Scientist: The target is a DUF2190 family protein from Pseudomonadota, possibly just one domain of it.
Target sequence: MKTQAISLLTLSVLLAQDTLKGAWVTATGETPSGQAPLLGVTDTDGKQGQMVSVTAIGTASMNLKDIATSPVKQGDVVVYDGTMMVVPQSQLASYEGKVVGVVLYDAHQDSHAEILIR
Starting minibinder: SKERLINLLIMIIEIIKEEMEGMKDEEQKKHVLRNLVRLLIQITKRNGGKISAKELYEIMLSIFKDDEGLYELFEENMSEEEFQELFDEIMHSQ

Folding the sequences together gives this model.
Amino acid sequence: MKTQAISLLTLSVLLAQDTLKGAWVTATGETPSGQAPLLGVTDTDGKQGQMVSVTAIGTASMNLKDIATSPVKQGDVVVYDGTMMVVPQSQLASYEGKVVGVVLYDAHQDSHAEILIR
Amino acid sequence: SKERLINLLIMIIEIIKEEMEGMKDEEQKKHVLRNLVRLLIQITKRNGGKISAKELYEIMLSIFKDDEGLYELFEENMSEEEFQELFDEIMHSQ
Repeated sequence: MKTQAISLLTLSVLLAQDTLKGAWVTATGETPSGQAPLLGVTDTDGKQGQMVSVTAIGTASMNLKDIATSPVKQGDVVVYDGTMMVVPQSQLASYEGKVVGVVLYDAHQDSHAEILIR
Repeated sequence: SKERLINLLIMIIEIIKEEMEGMKDEEQKKHVLRNLVRLLIQITKRNGGKISAKELYEIMLSIFKDDEGLYELFEENMSEEEFQELFDEIMHSQ
């Protein structure tokens, strides 16, 4: 199935490192590290020192490898608190302030999920 | 199920409404609104089209009514007829 990504807010970011399309980055163009807030997901590949488009609010495809241990369901939340993982919406209170996205459709943990980045 | 879809759509609309409340640029808000509408229709399509255009439009209105500025933005930029046309266009696309 083909799904066209929809960006609601796109920002330009100067990359601090080489990145592939679909990578999470901070506002300073770095890959996730520690407790640094994430800005969004890159729309293209890019090299250190290049400006790339980042979807800060919108949809993206996210590889679930190493971040989900079981199938994910529509409405589950994607959280980052030094590590990226998908948790059931029922656990949202335990991750307040750490949510970076919402799962849009059911997906198997060995696959990609489509998410709303917020 | 239809209930599960509606709950997701409400969640998304409320998330994006909150983000729009923080925006200063009216043209950016209009852009976000147009793409939100496209997103909600795409999600509806992928879930088997279980709600009508009228139902989705009314859900959006009901959520936006609590913010006077966003409600006016929505009404001024998306009539029910325009929404229906876009809904039908997306539902019948590849």
Where is the site?

Colleague: It spans target strands carrying L8, V102 and L116, and loops carrying I6, Q74, Y105 and R118. The binder faces it with helices 1 and 2. All structures and binding effects here are computed estimates, which only experiments could confirm.

Scientist: The first trial is M11Y in binder helix 1, where methionine rests against target Q89 and V102. What happens?

Colleague: Predicted binding is improved, making this the baseline. Tyrosine keeps V102 and hydrogen-bonds to target R118, while binder L8 gains target V102 and L104. Better packing may outweigh the salt bridges that binder R4, E18 and E19 lose.

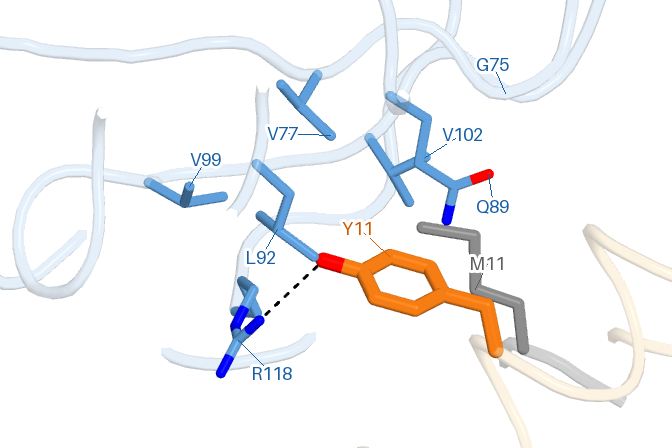
M11Y near target Q89, V102 and R118, with the old side chain gray, the new one orange and target residues blue. Each close-up shows one of several predicted models, with close polar atoms joined by dashes; the text goes by what most predictions agree on, which may be fewer bonds.

Scientist: What about R4E in helix 1? The arginine now touches target K73, hydrogen-bonds to the Q74 backbone and pairs with D76.

Colleague: It underperforms in silico. Glutamate only grazes Q74, and its negative charge probably suits neighboring D76 poorly.

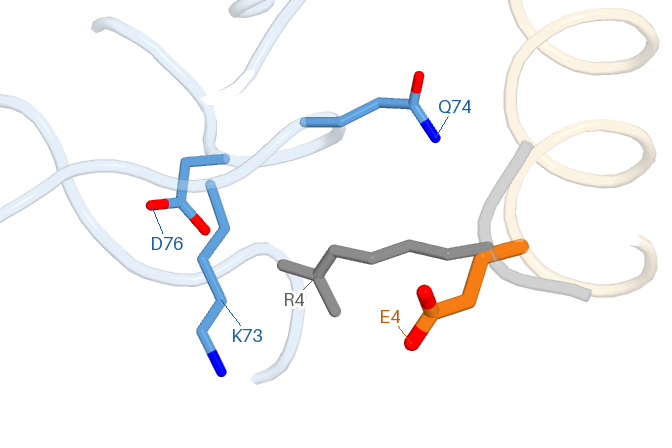
R4E beside target K73, Q74 and D76.

Scientist: And V32A+L70I? V32, in helix 2, touches target L8; L70, in helix 4, has no lasting target contact.

Colleague: Predicted affinity is higher, and both join the baseline. Alanine just brushes target L8, but binder H31 now meets that leucine and hydrogen-bonds to the target's S7 backbone, while Y11 loses its R118 bond. The smaller residue may let helix 2 settle differently. I70 makes no steady contact either, but neither substitution can be credited alone.

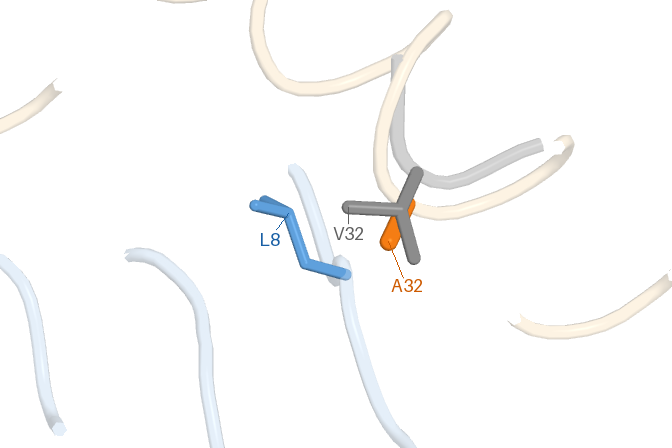
V32A beside target L8.

Scientist: Binder Q42, in helix 2, lightly contacts target T3, Q4, I6 and Y105. How does Q42R fare?

Colleague: Predicted binding is essentially unchanged, so glutamine stays. Arginine lies against T3 and I6, hydrogen-bonds to the target's Q4 backbone and pairs with E114. These contacts don't explain the lack of gain.

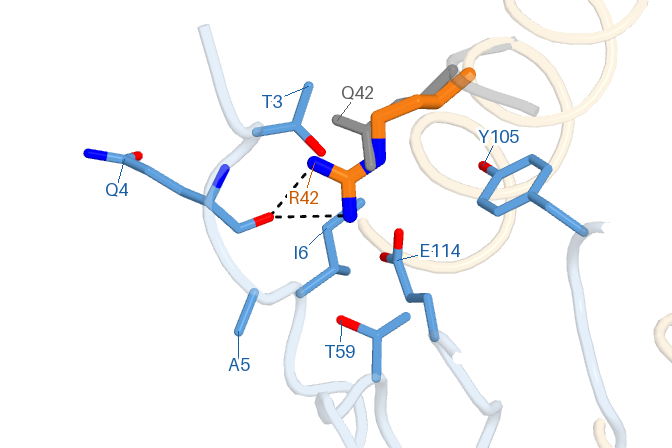
Q42R among target T3, Q4, I6 and E114.

Scientist: Binder L8, in helix 1, sits against target Q74 and L104. What does L8P do?

Colleague: It is predicted to be very harmful. Proline keeps Q74 but misses L104, and binder N47 loses its hydrogen bond to Q74. Lacking a backbone NH, proline probably also disrupts the helix.

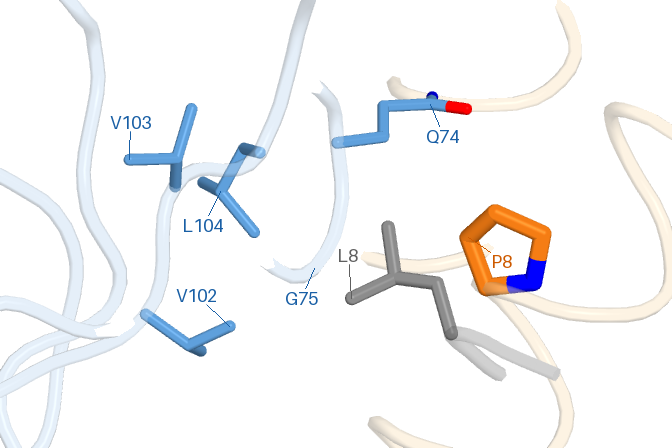
L8P near target Q74 and L104.

Scientist: What about R38A+R46A in helix 2? R38 skims target I6, while R46 hydrogen-bonds to T3, leans on Y105 and forms a salt bridge with E114.

Colleague: Predicted binding is sharply reduced. A38 touches target Q4, and A46 retains only Y105. Losing R46's polar contacts is the likelier cause, though this pair cannot establish that.

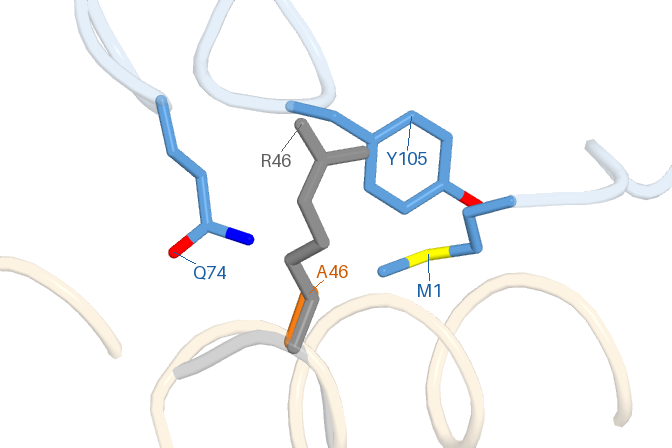
R46A near target M1, Q74 and Y105, with the old binder laid onto the new pose.

Scientist: And R4Q+Y11W? In the baseline, R4 contacts target K73 and the Q74 backbone, and Y11 rests on target V102.

Colleague: Predicted affinity is lower. Tryptophan spreads across target G75, V77, Q89 and V102, but the glutamine makes no steady contact, and binder L8 and L39 lose target L104 and L116, respectively. Either the missing arginine or the bulkier ring could be responsible.

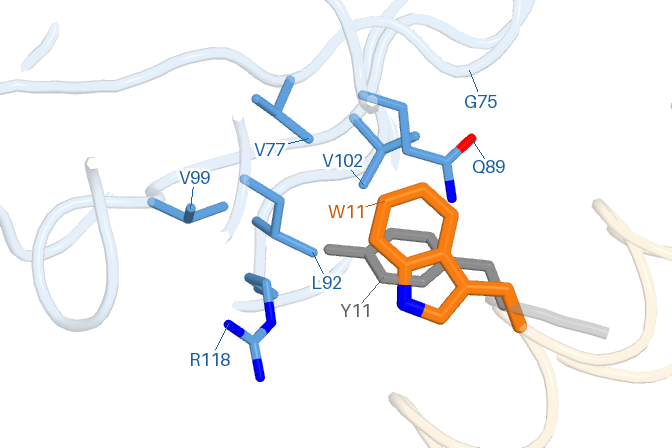
Y11W among target G75, V77, Q89 and V102.

Scientist: How about Y11A alone, replacing the ring that meets target V102?

Colleague: It underperforms badly in silico. Alanine has no lasting hold on the target, and those same L104 and L116 contacts disappear. This patch apparently needs a larger side chain to cover it.

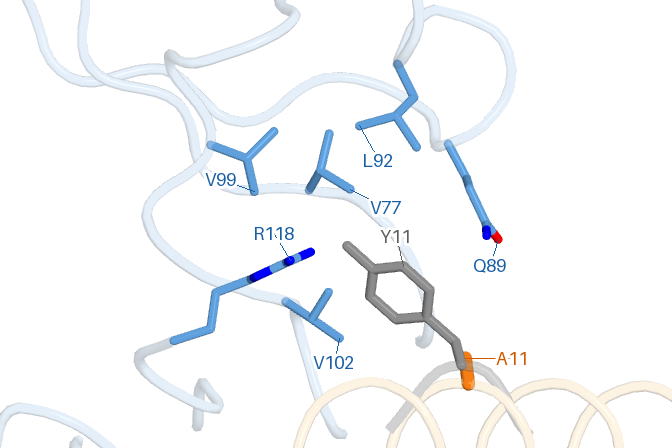
Y11A near target Q89, V102 and R118.

Scientist: What does R46L do, given the arginine's contacts with target T3, Y105 and E114?

Colleague: Predicted affinity is far lower, and the binder cannot be placed reliably. Leucine offers neither a hydrogen bond nor a charge, which suggests that hydrophobic contact with Y105 is insufficient here.

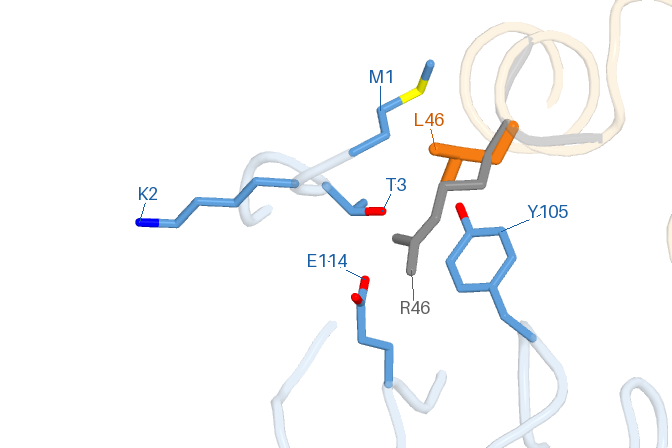
R46L near target T3, Y105 and E114, with the variant laid onto the earlier design's pose.

Scientist: Binder I12, in helix 1, nestles against target L116. What about I12E?

Colleague: Predicted binding is greatly reduced, leaving no trustworthy arrangement of the complex. Burying a carboxylate against leucine is probably costly, since it must shed water without gaining a polar partner.

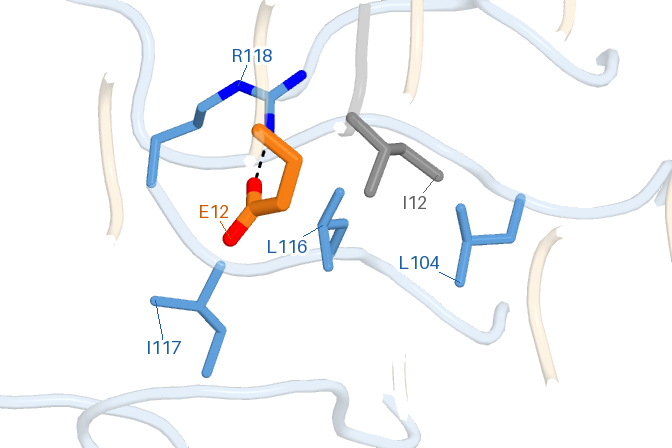
I12E near target L104, L116 and R118.

Scientist: And R4D+A32L? R4 lies along target K73 and Q74, while A32 just reaches target L8.

Colleague: The pair is predicted to be very harmful. Aspartate hardly meets Q74. Leucine contacts target L8 and binder Y11 regains its R118 bond, but binder H31 loses target S7 and L8. Both the acid near target D76 and crowding at position 32 could contribute.

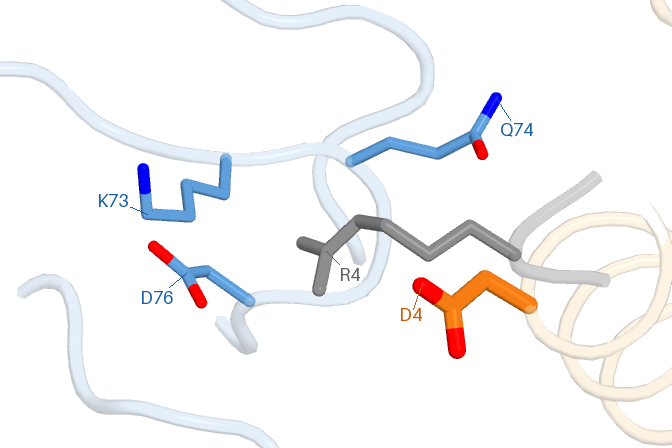
R4D beside target K73, Q74 and D76.

Scientist: What about L39K+Q42N in helix 2? L39 covers target I6, T59 and L116, and Q42 lightly touches T3, Q4, I6 and Y105.

Colleague: It falls far below the baseline in silico, with no dependable binding geometry. A charged lysine on that largely hydrophobic patch is the natural suspect, but the asparagine's effect cannot be separated.

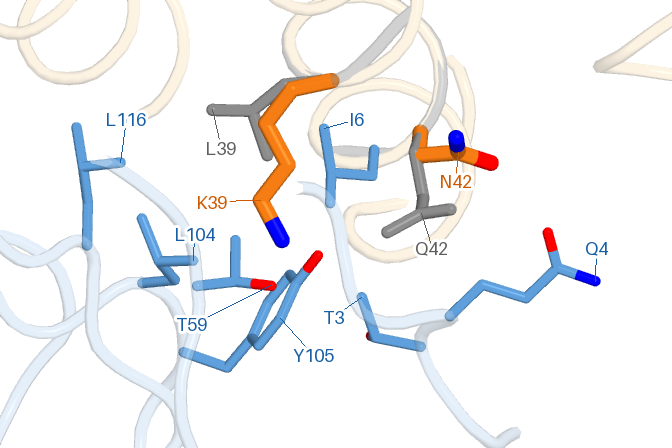
L39K+Q42N near target I6, T59, Y105 and L116, with the variant laid onto the earlier design's pose.

Scientist: How does I12V+R46I fare? I12 meets target L116, and R46 engages T3, Y105 and E114.

Colleague: Predicted affinity is much lower, and the binder's placement is uncertain. Isoleucine lacks arginine's polar end, as leucine does, so R46I could account for this. Whether valine is tolerated at 12 remains open.

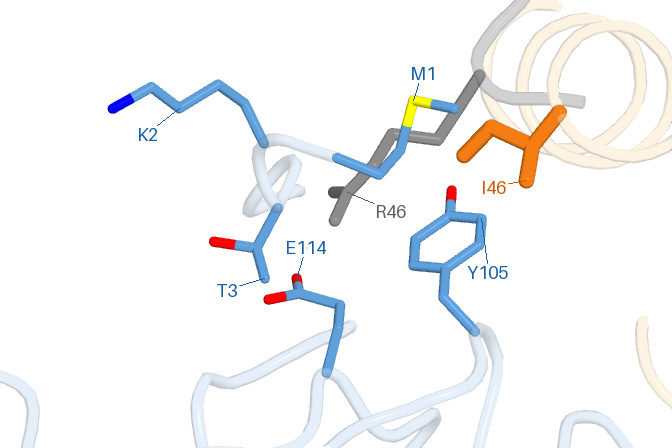
R46I near target T3, Y105 and E114.

Scientist: And R4Q+Q42M? R4 contacts target K73 and Q74, while Q42 brushes the target's N-terminal stretch and Y105.

Colleague: Predicted binding is reduced. Methionine settles on target I6, but the new glutamine scarcely reaches Q74, and binder R46 loses its bond to target T3. R4Q appears in both this and the underperforming tryptophan variant, casting suspicion on it without isolating it.

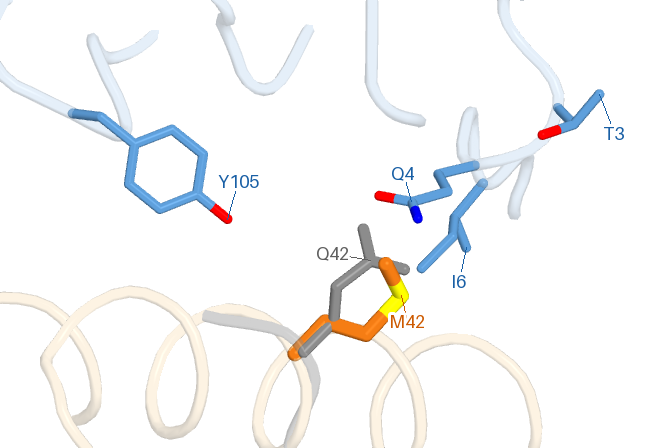
Q42M near target T3, Q4, I6 and Y105.

Scientist: What about I12Y, at the position facing target L116?

Colleague: It is predicted to be severely harmful, and no credible complex emerges. Tyrosine may be too bulky here. Together with the glutamate result, this suggests a snug, nonpolar space.

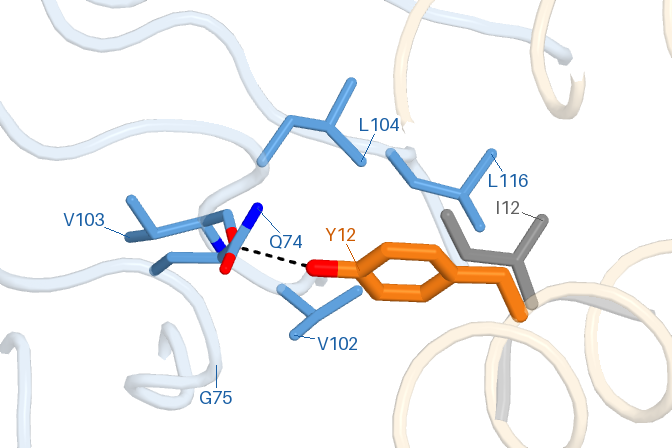
I12Y near target V102, L104 and L116.

Scientist: Binder L8 still touches target Q74 and L104. What does L8I do?

Colleague: It underperforms in silico. Isoleucine contacts Q74 and G75 but misses L104, although binder E18 regains its salt bridge with target R118. Branching nearer the backbone may give it the wrong shape to span this patch.

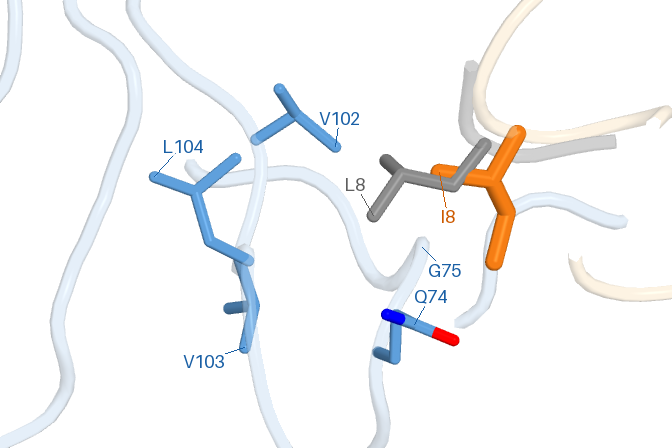
L8I near target Q74, G75 and L104.

Scientist: And L8F, replacing that same leucine between target Q74 and L104?

Colleague: It outperforms the baseline in silico and is kept. Phenylalanine touches Q74, G75 and L104 together, and the E18 salt bridge returns. Its broad ring plausibly fills the space better, even though binder L39 loses target T59 and L116, and R46 loses its T3 bond.

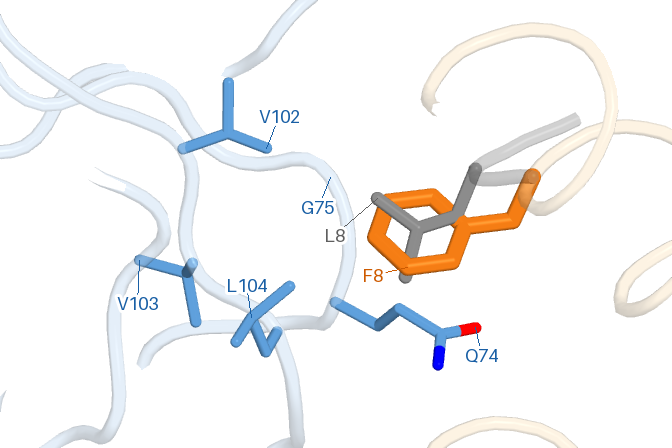
L8F near target Q74, G75 and L104.

Scientist: Which design is best overall?

Colleague: The one carrying L8F+M11Y+V32A+L70I. Its predicted binding is greatly improved over the start, and its interface is modelled with confidence.
Final sequence: SKERLINFLIYIIEIIKEEMEGMKDEEQKKHALRNLVRLLIQITKRNGGKISAKELYEIMLSIFKDDEGIYELFEENMSEEEFQELFDEIMHSQ

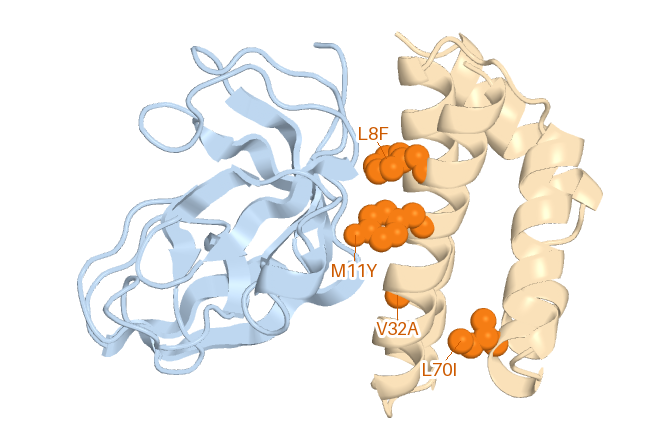
The final complex, with the target pale blue, the binder pale orange and side chains that differ from the start as orange spheres.

Scientist: So what does this target want from a binder?

Colleague: On helix 1, the predictions favor phenylalanine at 8 against target Q74, G75 and L104, tyrosine at 11 near Q89 and V102, and isoleucine at 12 against L116. On helix 2, they favor arginine at 46, contacting target Y105 and E114. Alanine at 32 accompanies H31's contacts with target S7 and L8, though its benefit is inseparable from L70I.

Other binder residues complete the modelled interface without being varied: I16 covers target L8 and L116, I15, E18 and E19 surround R118, N35 meets I6 through L8, I43 meets Y105, and N47 hydrogen-bonds to Q74. The trials also support keeping binder R4 and, less certainly, L39, although neither is a prominent contact in the final model.

The predictions argue against acids at 4, proline or isoleucine at 8, alanine at 11, glutamate or tyrosine at 12, and nonpolar replacements at 46. Extra contacts alone, as Q42R shows, need not raise predicted affinity.